Substitutions in a minibinder against D-alanine--poly(phosphoribitol) ligase subunit 2

The target is D-alanine--poly(phosphoribitol) ligase subunit 2, from Gammaproteobacteria.

Target sequence: MNDIKSRLRDFVLGELVYCEDPDAFGDDDDLLEAGLDSLGIMRLIMFAEREFDVTLPDTDIEPDTVRTLERLSRWIEAHRR

Starting binder sequence: SNLSAENPYAVFLSFPPGRMYVLLIDAATGEIINLRPEPEPPPEVAAEAREAARYGIREAVYDDGTVTMYTFITREQAEELLREARELRQ

Folding the sequences together gives this model.
């Protein structure tokens, strides 16, 4: 079950960016190009930390990790626990 | 040179190669407001934040690959971020 990506998707499309057709928004689509700004990135990081009990440290995370649902969900899955 | 009376805070994002810094900032001064109990950001990142506030720089890409973004936010939005950060750090 890919619960992490599904919950991230719901939060991003429900709270952070406007998408005319949510079903057409892909897991590899660039969130910055979709309209995610620095506030949105901060909110997304805090949501992930709260919901999945992870810490996204500034020393071990590459910028591209937060640019797509696929990359962020993979990072969370690897660091969960 | 902007609507900072309505949006007295900002979120500053800095992506140096291999690093990411996300900071809450007083938009009038560029001063960092601690959301996280992590070590303070490197002096160069703090200087970037002050410069962005001073010149109204919303996005920049530097020769070394660093990318920065600066988003003005309301006091209510900043207070919500602070509240959430405190809850995470019980």
């Amino acid at each position: 079950m890919n619960d992490i990506k599904s919950r991230l998707r719901d939060f991003v499309l429900g709270e952070l960016v406007y998408c005319e057709d949510p079903d057409a928004f892909g897991d590899d689509d660039d969130l910055l190009e979709a309209g995610l700004d620095s506030l949105g990135i901060m909110r997304l990081i805090m949501f992930a930390e709260r919901e999945f009990d992870v810490t996204l440290p500034d020393t071990d995370i590459e910028p591209d990790t937060v640019r797509t649902l696929e990359r962020l969900s993979r990072w969370i899955e690897a660091h969960r626990r | 040179s902007n609507l900072s009376a309505e949006n007295p805070y900002a979120v500053f994002l800095s992506f140096p190669p291999g690093r990411m810094y996300v900071l809450l900032i007083d938009a009038a001064t560029g001063e960092i407001i601690n959301l996280r109990p992590e070590p303070e950001p490197p002096p160069e990142v703090a200087a970037e934040a002050r410069e962005a506030a001073r010149y109204g720089i919303r996005e920049a890409v530097y020769d070394d690959g660093t990318v920065t973004m600066y988003t003005f936010i309301t006091r209510e939005q900043a207070e919500e971020l602070l509240r959430e950060a405190r809850e995470l750090r019980q």

All structures and changes in binding described here come from computation, not experiment.

1. The first step makes T71L in the starting design, which serves as the parent, the best design so far. T71, on the binder's fifth strand, rests against target D37 and hydrogen-bonds with target S38. The substitution is predicted to leave binding about the same, so it is not kept. Leucine still meets D37 but loses the bonds to S38, while binder Q77 gains contact with target L39. The added packing may offset the lost polar interactions.

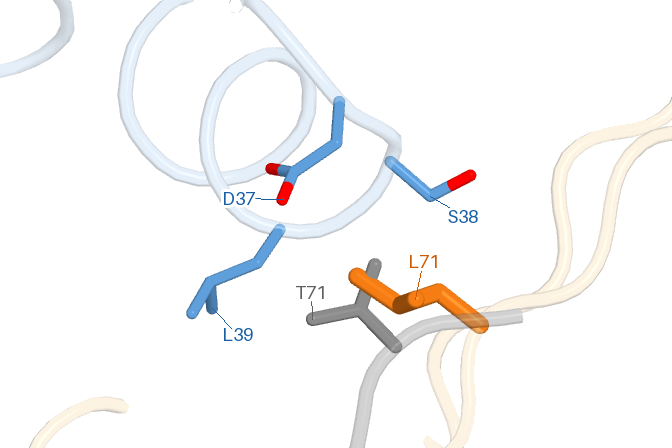
T71L beside target D37, S38 and L39, with the old side chain in gray, the new one in orange and target residues in blue. Dashes in these pictures mark polar contacts in a single prediction; only those that persist from model to model count as bonds in the text.

2. M69F puts an aromatic ring on the same strand, replacing a methionine that lies against target D37. Predicted binding hardly moves, and the parent stays. The phenylalanine only grazes target L32 and S38, which suggests that it finds no pocket and that the original contact contributes little.

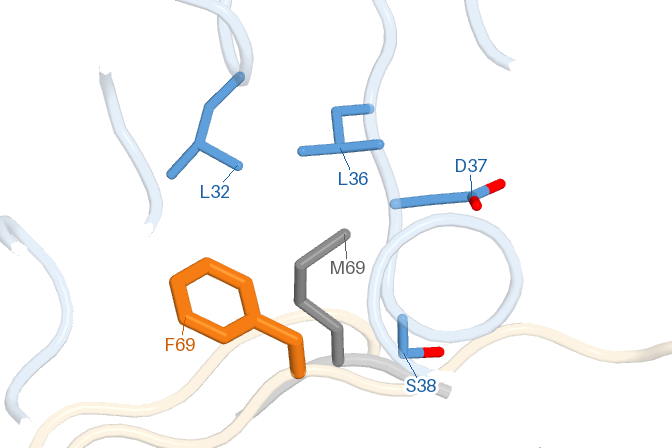
M69F with target L32, L36, D37 and S38.

3. L88, in the binder's second helix, contacts target M46, E49 and R50. L88F is predicted to make no appreciable difference to binding and is set aside. The ring keeps E49 and R50 but leaves M46, and elsewhere binder M20 loses its backbone hydrogen bond to target D58. Extra hydrophobic bulk seems to offer little beside these charged residues.

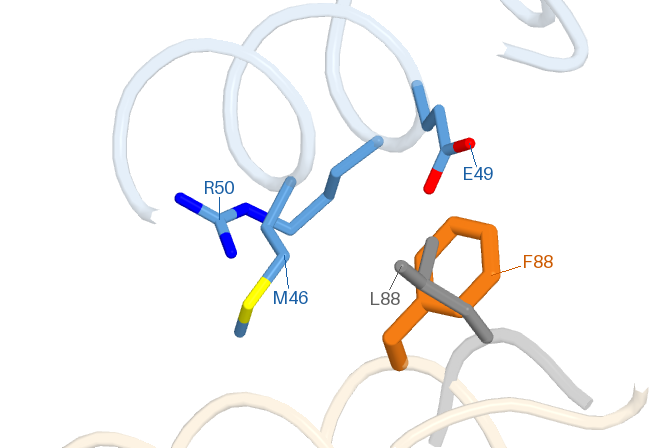
L88F with target M46, E49 and R50.

4. R19D reverses the charge of a binder loop residue that only brushes target D58, T59, I61 and P63. Binding is predicted to stay much as it is, and the parent retains arginine. Aspartate makes a faint contact with I61, while binder M20 gains target P57 and loses its backbone bond to D58. Although the target loop is acidic, a positive charge at position 19 appears dispensable in this parent.

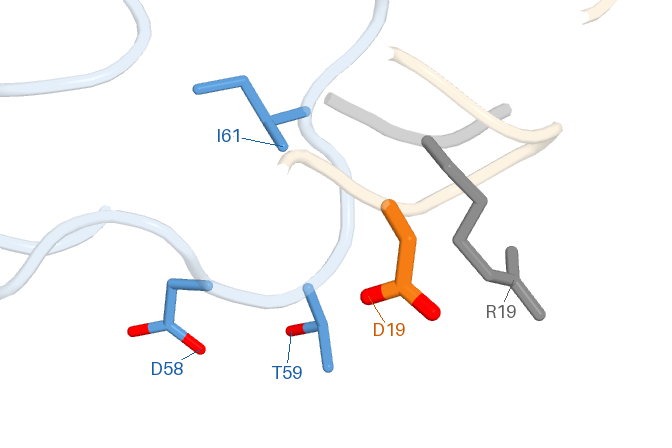
R19D with target D58, T59 and I61.

5. On the binder's second strand, Y21H exchanges a tyrosine that leans on target D58 for a smaller ring. The predicted effect on binding is negligible, so tyrosine remains. Histidine scarcely reaches D58, implying that this side-chain contact is a minor part of the interface.

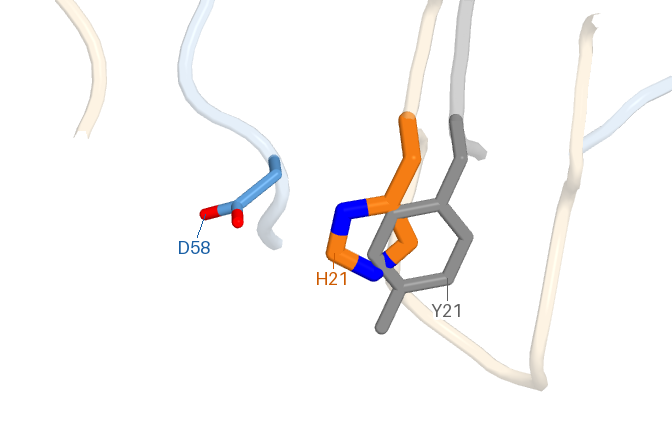
Y21H with target D58.

6. M20N alters a binder loop residue that nestles against target I45, I61 and V66 and shares a backbone hydrogen bond with target D58. This substitution is predicted to weaken binding greatly and is rejected. The complex cannot be modelled with confidence, so there are no new contacts to interpret. A likely reason is that a short, polar amide is a poor replacement for methionine among hydrophobic side chains, where it would give up water without finding good hydrogen-bond partners.

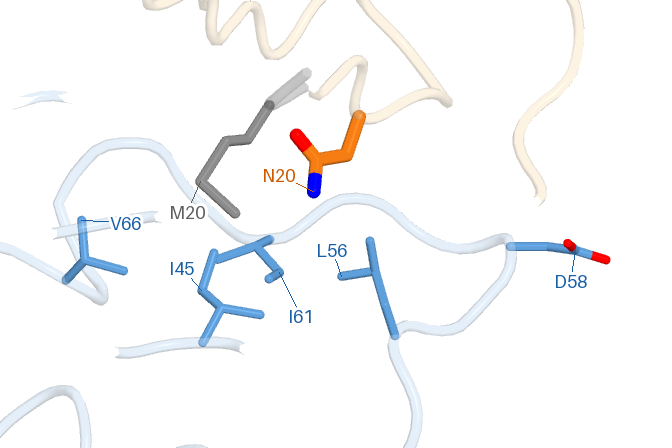
M20N with target I45, L56, D58, I61 and V66.

7. L88N places a polar side chain in the binder's second helix, where leucine touches target M46, E49 and R50. It is predicted neither to strengthen nor to weaken binding appreciably, and the parent stands. Asparagine hydrogen-bonds to R50 and the backbone of M46. Binder R19, M20 and M69 also gain contact with target T59, L56 and L32, respectively. The amide may be tolerated here, unlike at position 20, because polar partners are within reach.

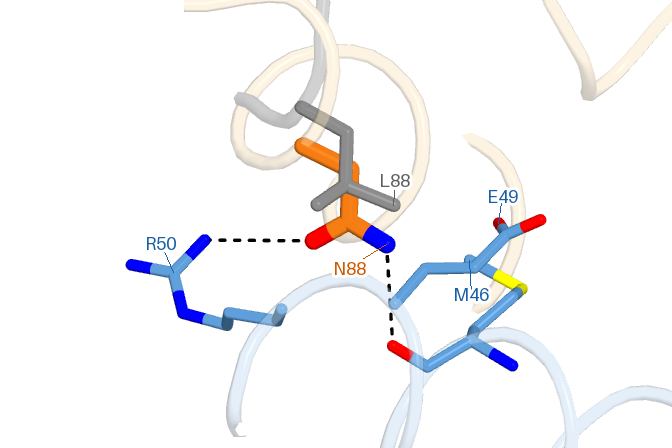
L88N with target M46, E49 and R50.

8. R19Y introduces a ring in place of the binder loop arginine that skims target D58, T59, I61 and P63. Predicted binding is again level with the parent, which is retained. The backbone of Y19 bonds to that of I61, while binder M20 loses its backbone bond to D58. The loop may simply be trading one attachment for another.

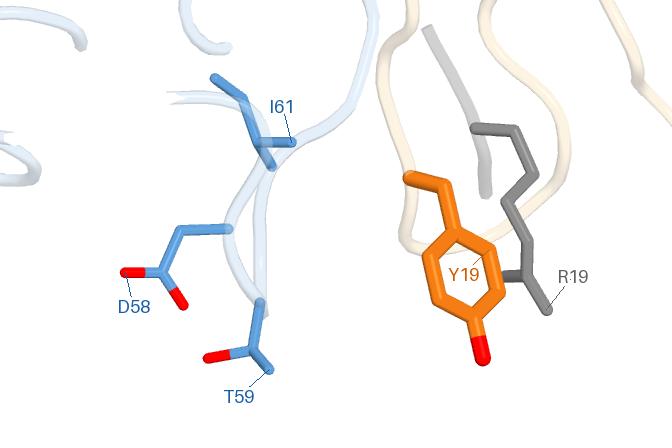
R19Y with target D58, T59 and I61.

9. E84D shortens an acidic side chain in the binder's second helix that sits against target M46. Little change in binding is predicted, and glutamate stays. Aspartate has the same charge but only just reaches M46 and target R50, so the packing supplied by the longer side chain is probably worth little.

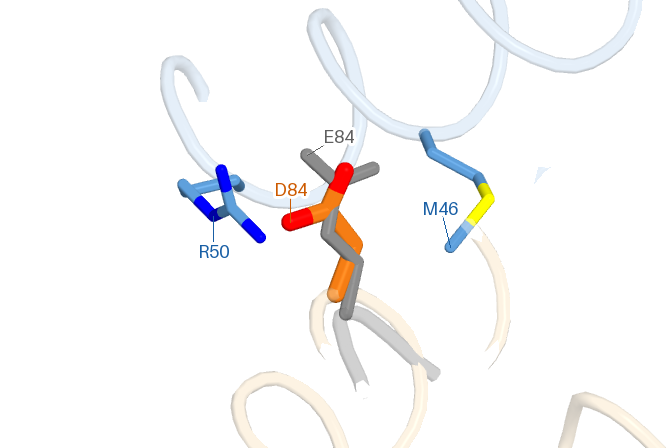
E84D with target M46 and R50.

10. Earlier in that helix, Q77E adds a negative charge to a binder residue in marginal contact with target L39. The substitution is predicted to be neutral for binding and is not adopted. Glutamate touches L39 just as lightly, and binder M69 picks up target L32. Position 77 may be exposed enough for water to accommodate the charge.

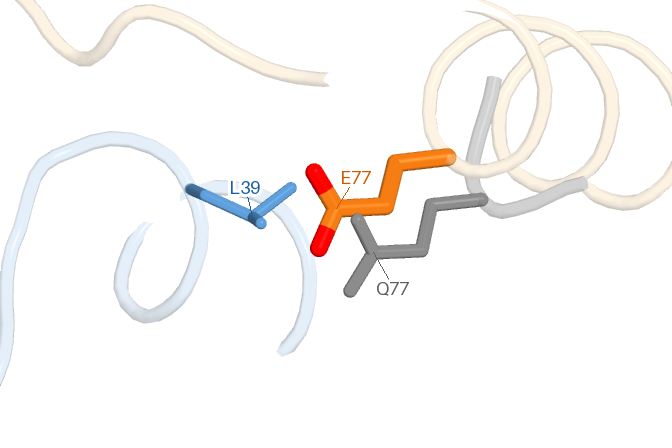
Q77E with target L39.

11. V22A trims a valine on the binder's second strand that contacts target M42. It is predicted to strengthen binding, and this variant becomes the parent. Alanine still meets M42, which now also touches binder L13. Target D58 gains a salt bridge with binder R36 and a contact with binder E38, while binder M69 and E84 lose their packing against target D37 and M46, respectively. The smaller side chain plausibly lets the surrounding surface settle around M42, so that removing atoms improves the fit of neighboring residues.

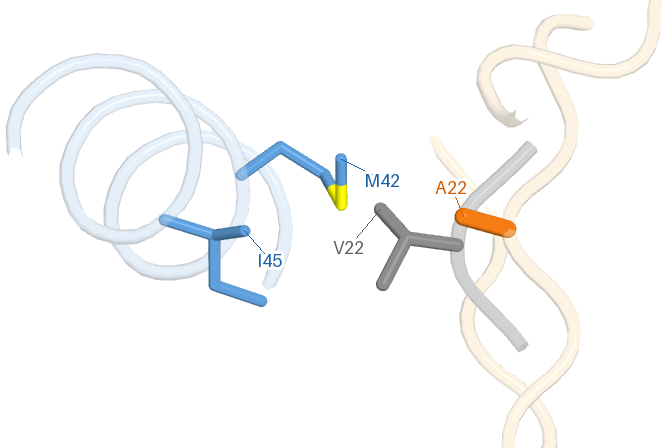
V22A with target M42 and I45.

12. With V22A in place, Y70L replaces a tyrosine on the binder's fifth strand that has only a glancing contact with target S38. The substitution is predicted to strengthen binding greatly, so the parent now carries V22A/Y70L. Leucine is equally marginal at S38, although binder M69 regains target D37. These contacts do not explain so large an effect. Because adjacent side chains on a strand point in opposite directions, leucine might act within the binder's own fold, helping to position M69 and T71.

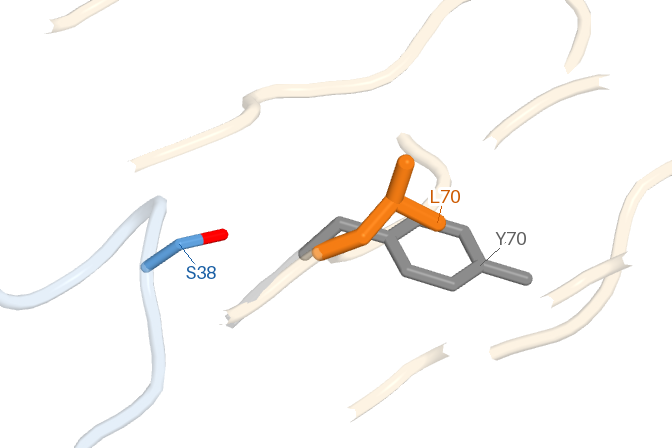
Y70L with target S38.

13. L70I moves the side-chain branch closer to the backbone at the same binder position, where leucine hardly touches target S38. The two isomers are predicted to bind about equally, and leucine is kept. Isoleucine also stays at the fringe of S38, while binder M69 shifts from target D37 to S38. Either aliphatic residue seems to suit this position better than tyrosine.

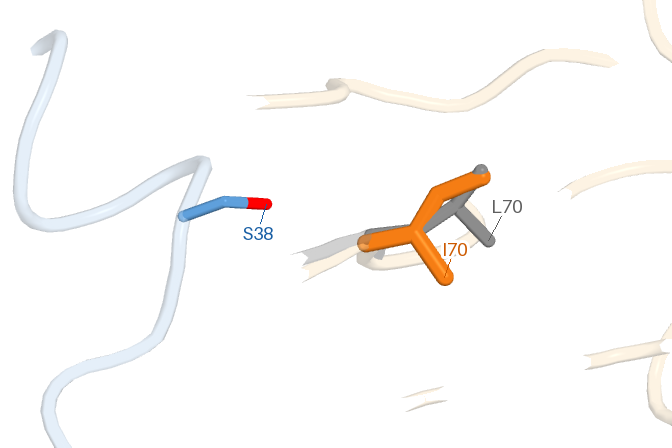
L70I with target S38.

14. A85I enlarges an alanine in the binder's second helix that rests on target M46. The prediction is for essentially unchanged binding, so the parent stays. Isoleucine contacts the same methionine, and binder Q77 loses its packing against target L39. There is apparently room for the bulk, but it reaches no new partner.

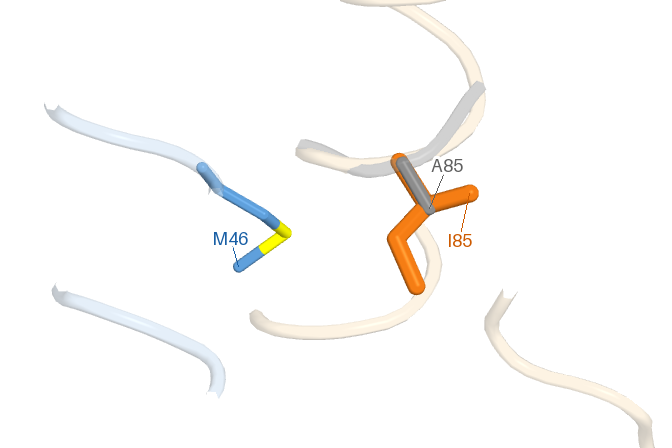
A85I with target M46.

15. L13R brings a charge to the binder's first strand, where leucine lies against target S38, I41 and M42. Binding is predicted to weaken sharply, and the substitution is discarded. Arginine keeps S38 and I41 but loses M42, which instead meets binder V11 and L81. Binder F15 comes away from target I61 and E62, and binder R19 loses its backbone bond to I61. Burying a long, charged side chain against this hydrophobic helix is probably costly, and it seems to disturb the nearby loop contacts too.

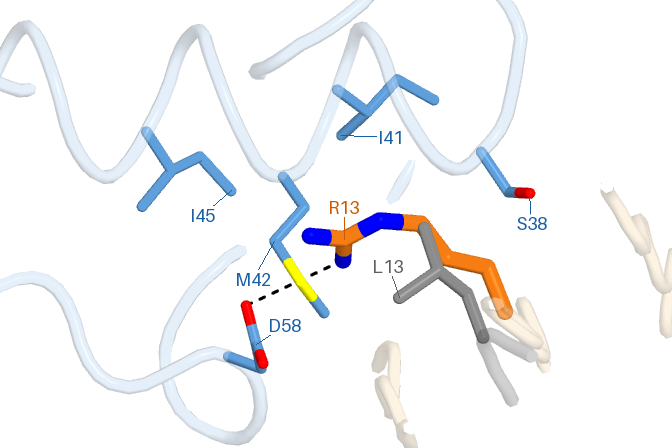
L13R with target S38, I41, M42, I45 and D58.

16. On the same strand, V11L lengthens a binder residue that contacts target S38 and L39 and hydrogen-bonds to S38 through its backbone. This step is predicted to weaken binding, so valine remains. Leucine preserves those interactions and reaches target M42. Binder T71 also gains a hydrogen bond to target D37, and binder E87 a salt bridge to target R50. However, binder L13 loses M42, binder F15 loses target I61, and binder M20 loses its backbone bond to target D58. The larger residue may shift the binder into a position where the gains fail to cover the losses.

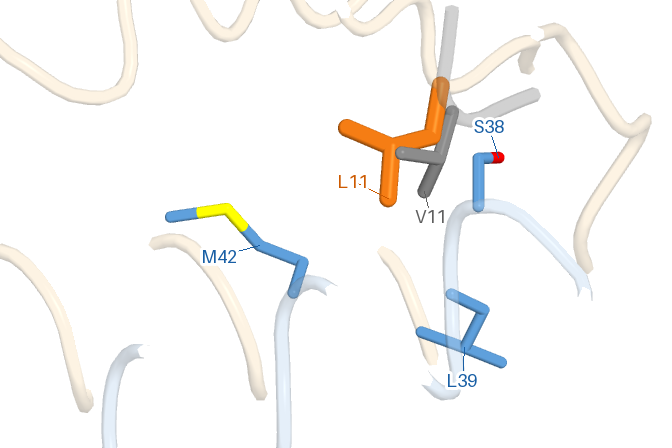
V11L with target S38, L39 and M42.

17. R19N changes the binder loop arginine, whose backbone in the current parent hydrogen-bonds to that of target I61. Weaker binding is predicted, and arginine is retained. Asparagine lacks that bond and only brushes target P57, D58 and I61. D58 also loses its backbone bond with binder M20 and its salt bridge with binder R36, while binder L13 parts from target M42. Aspartate and tyrosine are tolerated in the starting design, where R19 has no bond to I61, so the cost may reflect a more closely engaged loop in this parent. An effect specific to asparagine is also possible.

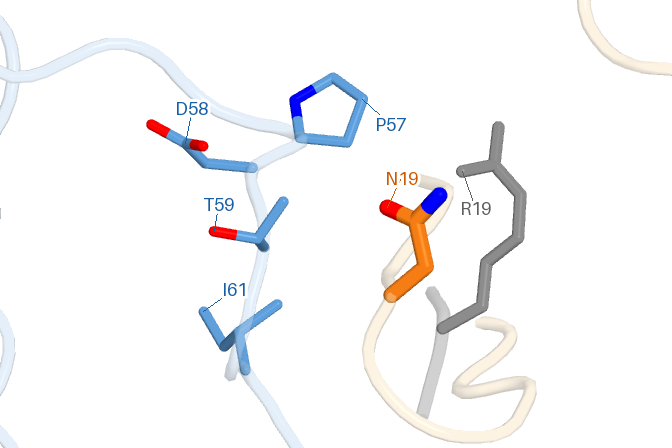
R19N with target P57, D58, T59 and I61.

18. M20V puts a shorter, branched hydrophobic residue in the binder loop, where methionine contacts target I45 and I61 and bonds to the backbone of target D58. It is predicted to weaken binding and is not carried forward. Valine keeps only I61, and binder F15 loses its own contact with that residue. Taken with M20N, this suggests that the position needs reach as well as hydrophobicity.

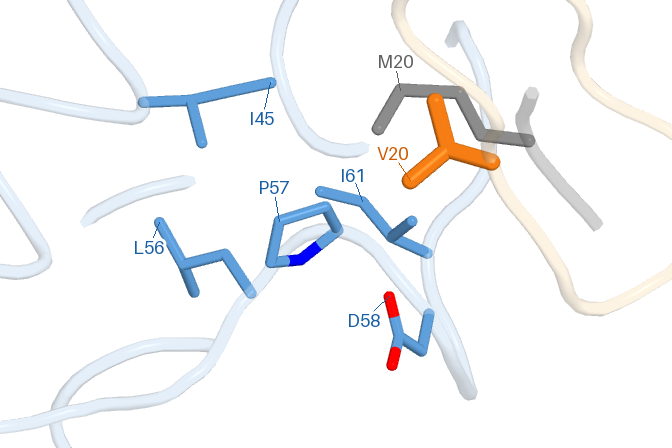
M20V with target I45, L56, P57, D58 and I61.

The best design overall is V22A/Y70L. It is predicted to bind far more strongly than the starting design, and its interface is modelled with confidence.

Final binder sequence: SNLSAENPYAVFLSFPPGRMYALLIDAATGEIINLRPEPEPPPEVAAEAREAARYGIREAVYDDGTVTMLTFITREQAEELLREARELRQ

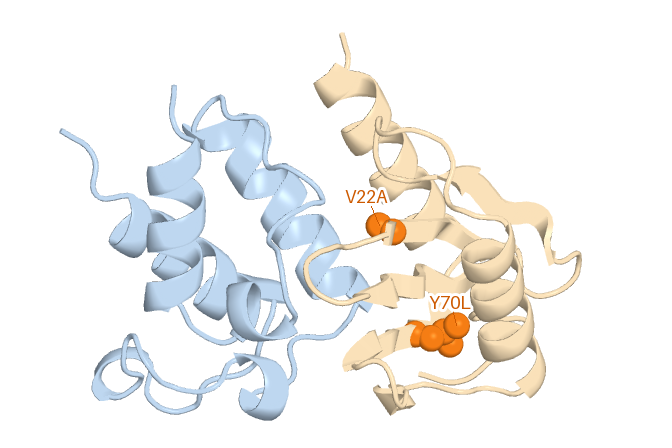
The final complex, with the target in pale blue, the binder in pale orange and the V22A/Y70L side chains as orange spheres.

The predictions favor a binder that covers the target's hydrophobic helical face, L39, I41, M42 and I45, together with nearby I61, using nonpolar side chains of well-matched size. On the binder, that means leucine at 13, a long, flexible methionine at 20, a compact valine at 11 and a small alanine at 22. Leucine or isoleucine is favored at binder position 70, despite little direct contact with the target.

Around this core, the favored design pairs the backbone of binder G18, R19 and M20 with that of target D60, I61 and D58, respectively, and binder R36 forms salt bridges with target E49 and D58. Positions 18 and 36 are not varied, so their importance is inferred from structure alone. Binder positions 21, 69, 71, 77, 84, 85 and 88 tolerate the substitutions tried without predicted benefit. The predictions argue most strongly against arginine at binder position 13 and a short polar residue at 20, and also against extra bulk at 11, a shorter hydrophobic residue at 20 and asparagine at 19.